# Side-chain swaps in a minibinder against an extensin-like C-terminal domain

The surface covered by the binder belonged to an extensin-like C-terminal domain-containing protein from Rhizobiaceae. It comprised a stretch of loop and short helix, a shelf of aromatic and basic side chains, and a neighbouring strand and loop. Nothing was tested at the bench: all structures and effects on binding were model predictions.

Target sequence: MFETAAPIDDGEGCGMSNPVIVREILPGIKLSPEATFRCETALQLARMTRETIIPAARIALADKGELKAIQQASAYVCRNRNSAATGKISEHAHGNAIDIAALEFDKGTVPMVIAAQDDGTFPAAFQRSLNAAACLYFTTVLSPGSDEAHKDHLHLDVIERKSGYRFCR

Starting binder, 74 residues: GNMPTYTVVDKEIKEDHVEADVIIEFKDNKGKTVLVEVDLTAKSDDEKDIYRAVIRKVKELLKEQNGKEIVSNI

In silico complex, binder last:
């Protein structure tokens, strides 16, 4: 259950009209730390968690037990990154984005990692599967290793593109 | 190469110009590969005009770097 919140307007183009506060993305599965973003972002994250993360982890990460939390590194953020040249305002500033750093299970935490194509282990297969499946739920997916800024997290956003283009690496 | 690559992820064709959202991959002044999403304006939808606008944006970003890291906005 997501808690609805009042619209946010933090100036400089930051904010969102229909925020929700997310403490649990699914019953019994926390978002750590809790985060605020648009309902659409929360919905897609919940769908991906139920339909992809949980079933894939039960196969590839069976020794870890059940999923207990998603560890996020960033959600709603109003400020441009420090020392950055100016570009388009981040989808994090619109509540449209979440960066996942790790998945917490009963018996351990599994970080987002660069999974080389020739890495034949189950954890690598899990990561590659998650990277690919995320594009079914989010219109931008930047997987670990897609560039130097995305080494240790999975960036996901629900930006609406008139073209319908989905940018997924 | 050192030439930037780019993907047009959205565009709107106007009467006398094109507004585009573009994801650009390029090397910064420290040789680090960076990825940014930007809005840009091109004279037309022709590939040459889009590329010129991309190059102009990359030059602006590199000029503003001035000893700092360019950080992804995506």
């Amino acid at each position: 259950m997501f808690e609805t919140a009042a619209p946010i307007d933090d100036g400089e183009g930051c904010g969102m009209s229909n925020p929700v506060i997310v403490r649990e993305i699914l019953p019994g599965i926390k978002l750590s730390p809790e985060a605020t973003f648009r309902c659409e972002t929360a919905l897609q994250l919940a769908r991906m968690t139920r339909e992809t993360i949980i079933p894939a982890a039960r196969i590839a990460l069976a020794d870890k037990g059940e999923l207990k939390a998603i560890q996020q590194a960033s959600a709603y953020v109003c400020r441009n990154r420090n020392s950055a040249a100016t570009g388009k305002i981040s989808e994090h500033a619109h509540g449209n984005a979440i960066d996942i750093a790790a998945l917490e299970f009963d018996k351990g935490t599994v970080p987002m990692v660069i999974a080389a194509q020739d890495d034949g282990t189950f954890p690598a297969a899990f990561q590659r599967s998650l990277n690919a499946a995320a594009c079914l739920y989010f219109t931008t997916v930047l997987s670990p290793g897609s560039d130097e800024a995305h080494k240790d997290h999975l960036h996901l956003d629900v930006i609406e593109r008139k073209s319908g283009y989905r940018f997924c690496r | 190469g050192n030439m930037p690559t780019y993907t047009v992820v959205d565009k709107e064709i106007k009467e006398d110009h094109v507004e585009a959202d573009v994801i650009i991959e390029f090397k910064d002044n420290k040789g680090k590969t960076v990825l940014v999403e930007v809005d840009l304006t091109a004279k037309s939808d022709d590939e040459k005009d889009i590329y010129r606008a991309v190059i102009r944006k990359v030059k602006e970003l590199l000029k503003e770097q001035n000893g700092k890291e360019i950080v992804s906005n995506i």

Binder strands 1 and 2 lay against the target's shelf of R161, K162, Y165, F167 and R169. Strand 3 reached target L142, D147 and K88, while the binder's helix and C-terminal loop met the stretch from S83 to K88 and ended beside H150. Each round made one swap in the template, meaning the best design up to that point.

## The C-terminal loop and the aromatic shelf

Round 1. Binding was evaluated for K68F, which was predicted neither to help nor to hurt. In the binder's C-terminal loop, K68 had rested against target S83, whereas the phenylalanine only grazed N82. These small polar residues probably offered an aromatic ring little to bury itself against. The template kept its lysine.

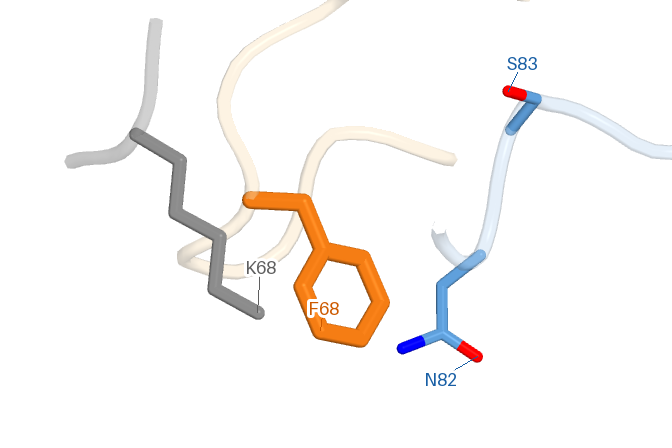
K68F beside target N82 and S83, with the old side chain in gray, the new one in orange and target residues in blue. Each close-up shows one of several predicted models, with close polar atoms joined by dashes; the discussion ignores those that don't recur across predictions.

Round 2. The entry for S72A showed no computed change from the template. Further along the same loop, the serine had brushed target A149 and H150, and the alanine made no lasting contact. Binder K68 also slipped off S83. The hydroxyl appeared dispensable, but the swap was not adopted.

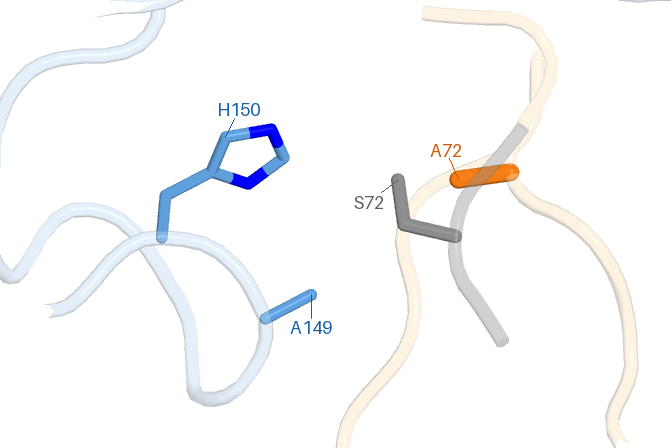
S72A with target A149 and H150.

Round 3. By the model's reckoning, I23V was about as good a binder as the template. On strand 2, valine sat against target F167 as isoleucine had, so a shorter side chain with the same β-branching seemed sufficient. Elsewhere, the backbone of binder T33 gained a hydrogen bond to E148, and K68 left S83. I23 was retained.

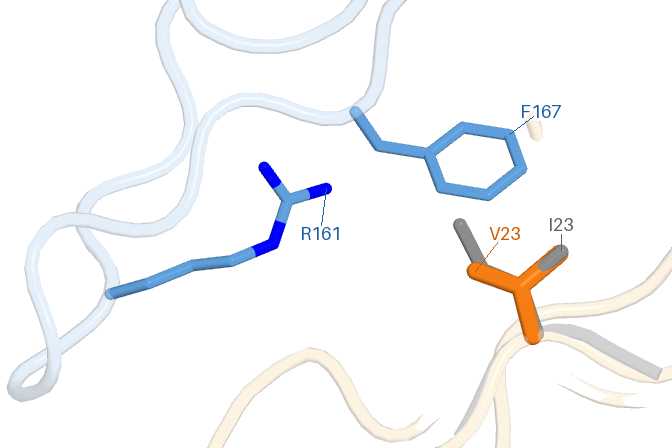
I23V with target R161 and F167.

Round 4. The I74W swap was predicted to boost affinity for the target. The binder's terminal isoleucine had leaned on target L142 and made a backbone hydrogen bond to H150. Tryptophan lay against T140, L142, H150 and H155, and its backbone bonded to S90. The broad indole ring likely filled this partly polar recess more completely, outweighing the contacts lost between binder V9, L35 and K68 and target F167, L142 and S83, respectively. I74W became the template.

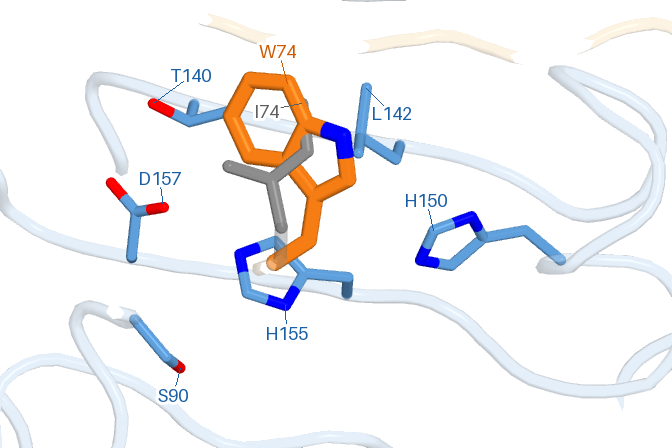
I74W among target S90, T140, L142, H150, H155 and D157.

## The basic side chains of the shelf

Round 5. The binder with D10L was expected to bind far less avidly than the template. On strand 1, D10 had nestled against target R161 and K162, hydrogen-bonding to the backbone of K162 and S163 and to the S163 side chain. With leucine, the model could not place the binder reliably. Leucine is similar in shape but cannot accept hydrogen bonds, which suggested that the carboxylate anchored this edge. The swap was dropped.

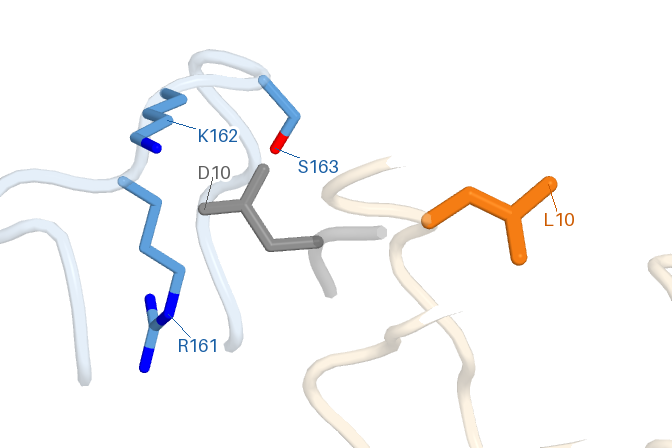
D10L, overlaid on the earlier design's pose, with target R161, K162 and S163.

Round 6. Variant E25V behaved in the model as a severely compromised binder. E25, on strand 2, had formed a salt bridge with target R169. The valine variant gave no trustworthy docked arrangement, so its contacts could not be read. A short, neutral side chain presumably left the arginine without its partner. E25 stayed.

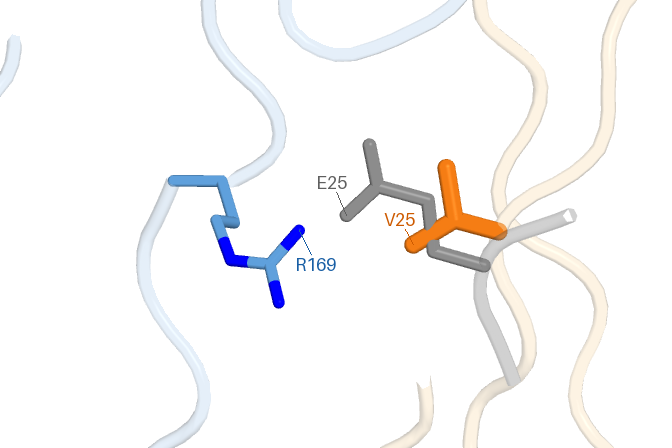
E25V, superposed on the earlier design's pose, with target R169.

## The helix side and the terminal recess

Round 7. Binding was evaluated for T41E, which helped in the prediction. Neither threonine nor glutamate at this strand 3 position kept in touch with the target. Elsewhere, binder V38 settled against target T86 and L61 against A85, while D21 stopped pressing on K88 and E37 lost its backbone pairing with it. The binder may have shifted slightly, but the contacts did not explain the gain. T41E joined I74W in the template.

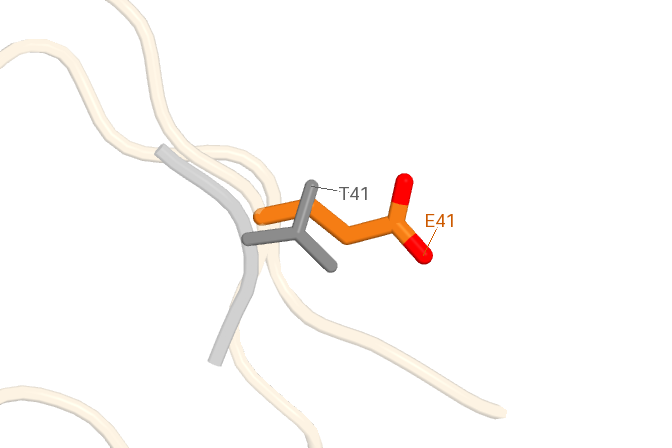
T41E, with no target residue near enough to be drawn.

Round 8. The entry for K57Q was computed to be level with the template. On the binder's helix, lysine had skimmed target A85, and glutamine skimmed T86 instead. Binder L61 lost its contact with A85. A positive charge seemed unnecessary at so light a contact, and with nothing gained, K57 remained.

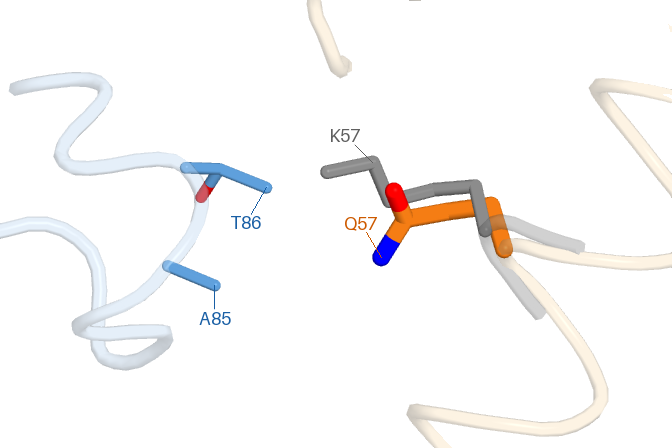
K57Q with target A85 and T86.

Round 9. By the model's reckoning, the reversion W74I was a weaker binder than the template. Isoleucine kept target L142 and made a backbone hydrogen bond to H150, but gave up the tryptophan's packing with T140, H150 and H155 and its backbone bonds to R79 and S90. Binder T33 and L35 also lost contacts along the target's S146–E148 loop, and new contacts from D21, D39 and N73 to K88 apparently did not compensate. The large ring was thus favored with or without E41, and W74 stayed.

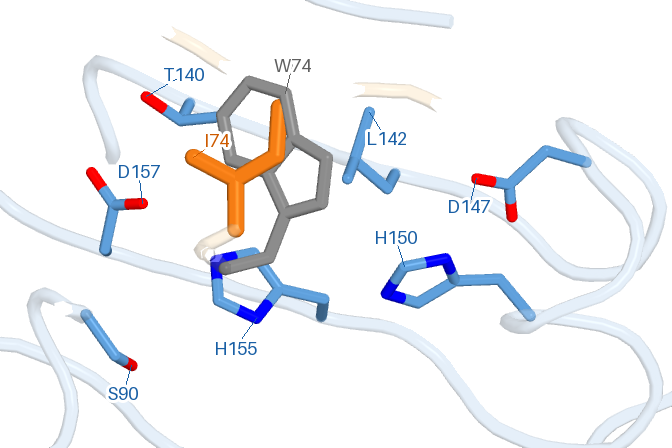
W74I among target S90, T140, L142, D147, H150, H155 and D157.

## Strand 3 and the neighbouring shelf

Round 10. The V34P swap was predicted to compromise affinity. Valine had only brushed target D147, and proline made no persistent contact. More telling were the binder residues on either side: T33 lost D147 and its backbone pairing with E148, and L35 lost S146. Proline lacks an amide hydrogen and constrains the backbone, so it probably distorted strand 3. Although binder E37 gained bonds to K88 and S72 to D147, the swap was rejected.

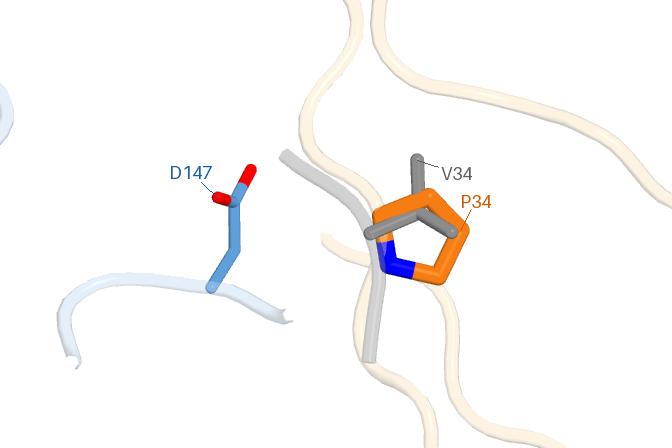
V34P with target D147.

Round 11. The binder with I23L was expected to bind much less avidly than the template. Leucine kept target F167 and added Y165, while binder L35 reached F167 and R169, and W74 reached F167. Binder T7, however, lost F167, and T33 lost D147. Since valine had been tolerated, the β-branching that suits a strand may have mattered here, though the contacts alone did not account for so large a drop. I23 was kept.

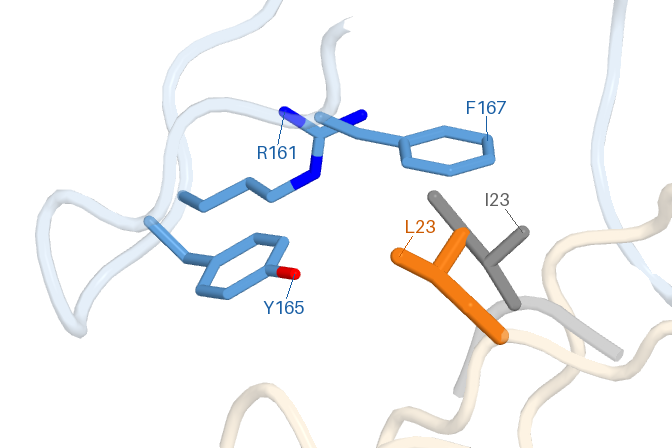
I23L with target R161, Y165 and F167.

Round 12. Variant K32H behaved in the model as an improved binder. At the start of strand 3, both lysine and histidine lay against target E148, and neither formed a salt bridge with it. Binder L35 gained F167, while W74 lost H155. The compact imidazole may have sat more steadily than a flexible lysine, but the contacts gave no clear reason. K32H was carried forward with T41E and I74W.

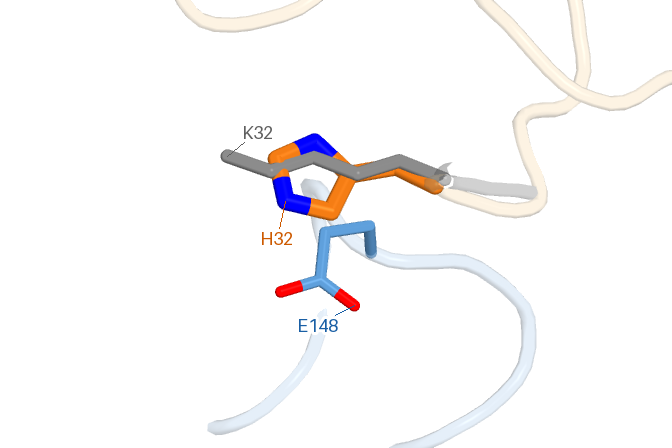
K32H with target E148.

## Across the sheet

Round 13. Binding was evaluated for Y6F, which was predicted to hurt. Neither ring at this strand 1 position had a sustained contact with the target, and the only change was that binder W74 regained H155. The missing hydroxyl might have mattered within the binder, but the interface did not explain the loss. Y6 was retained.

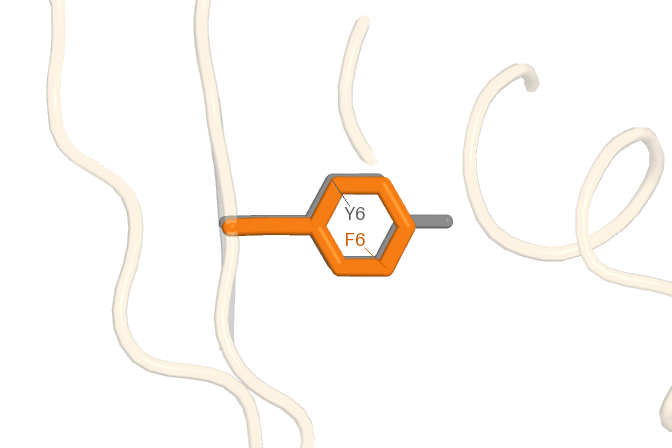
Y6F, with no target residue within drawing range.

Round 14. The entry for V34N showed no predicted departure from the template. Asparagine brushed target D147 just as valine had. Taken with the proline result, this suggested that binder position 34 needed an ordinary backbone more than a hydrophobic side chain. The template kept valine.

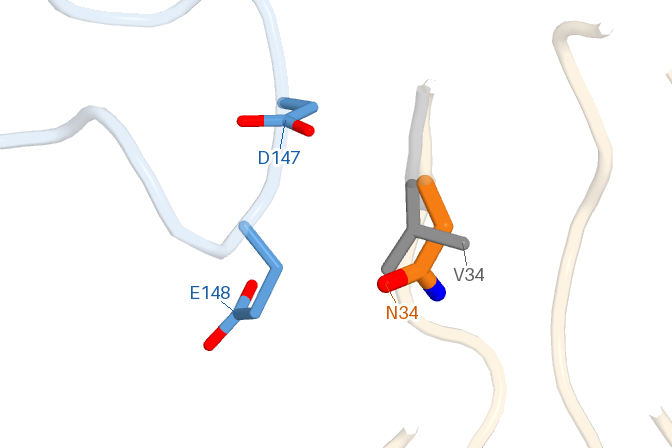
V34N with target D147 and E148.

Round 15. By the model's reckoning, D10Y was a weaker binder than the template. Tyrosine lay against target K162 and S163, but lost the aspartate's contact with R161 and its hydrogen bonds to the loop backbone. Binder T7 left F167, while L35 gained R169 and W74 gained F167. As with leucine, a neutral side chain apparently could not replace the carboxylate, though the penalty was smaller. D10 stayed.

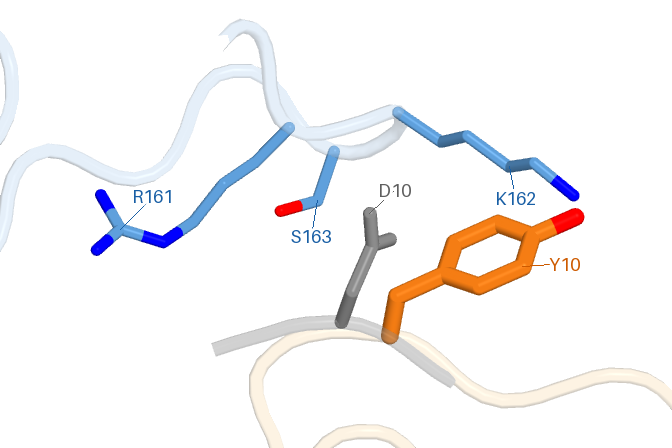
D10Y with target R161, K162 and S163.

## The helix, the shelf and the C-terminal loop

Round 16. The E64D swap compromised the computed affinity. In this template, E64 extended from the binder's helix to touch target S83 and hydrogen-bond with it. Aspartate held no stable contact. The charge was the same, so the shorter reach was the likely cause, and glutamate was kept.

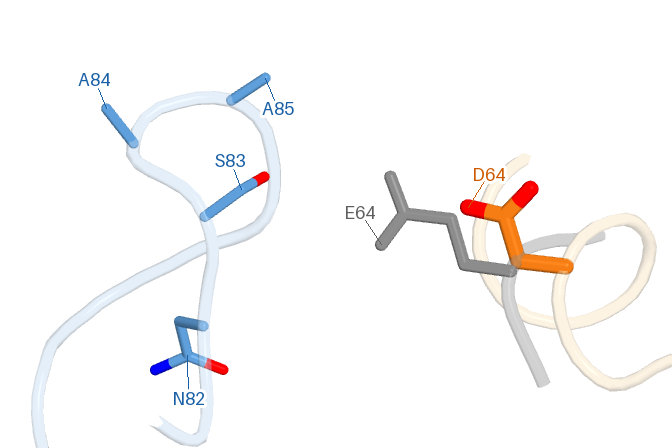
E64D with target N82, S83, A84 and A85.

Round 17. The binder with I23L, now alongside H32, was expected to bind far less avidly than the template. Leucine again met target Y165 and F167, with binder L35 gaining R169 and W74 gaining F167. Binder T7 again lost F167, and V9 lost R161. The repeat suggested that leucine disturbed how strand 1 lay on the shelf. It was discarded.

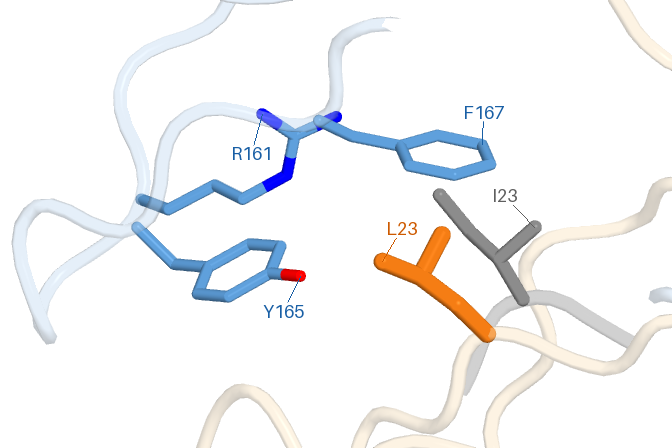
I23L in the H32-containing binder, with target R161, Y165 and F167.

Round 18. Variant I70Q behaved in the model as a binder equivalent to the template. In the C-terminal loop, isoleucine had made no regular contact, and glutamine only grazed target A149. The position seemed too peripheral to matter, and the template was unchanged.

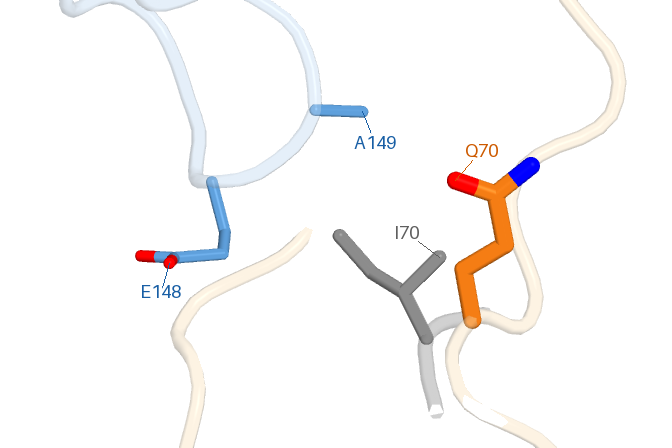
I70Q with target E148 and A149.

## What the target wanted from a binder

The best design was K32H/T41E/I74W. It was predicted to bind far better than the starting binder, with a confidently modelled interface.

Final sequence: GNMPTYTVVDKEIKEDHVEADVIIEFKDNKGHTVLVEVDLEAKSDDEKDIYRAVIRKVKELLKEQNGKEIVSNW

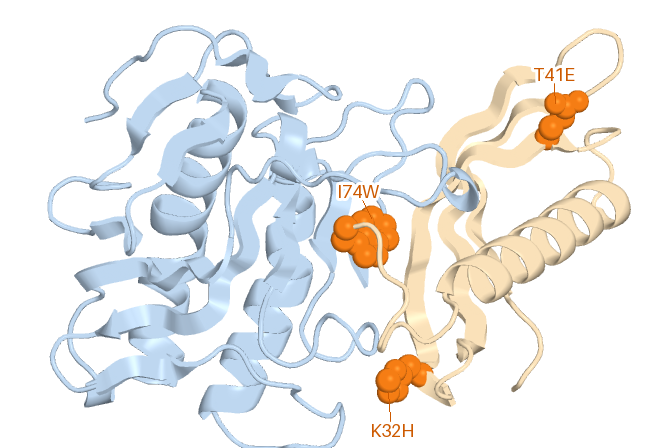
The final complex, with the target in pale blue, the binder in pale orange and the side chains that differ from the start as orange spheres.

The predictions favored a large aromatic at binder position 74, where tryptophan filled the recess lined by target T140, L142 and H150. They also favored acids facing the basic shelf: aspartate at 10 for the K162–S163 backbone and glutamate at 25 for R169. Binder E12, D21, E37 and D39 made further salt bridges with K162, K88 and R161, but were never varied.

Against target F167, the model preferred a β-branched isoleucine or valine at binder position 23. Position 64 did better with glutamate's reach to S83, and strand 3 appeared to need an undistorted backbone beside S146–E148. H32, E41 and Y6 were favored for reasons the contacts left unclear, while positions 57, 68, 70 and 72 tolerated the swaps tried.

The predictions argued most strongly against leucine at 10 or 23 and valine at 25. They also disfavored tyrosine at 10, proline at 34, phenylalanine at 6, a shorter acid at 64 and a return to isoleucine at 74.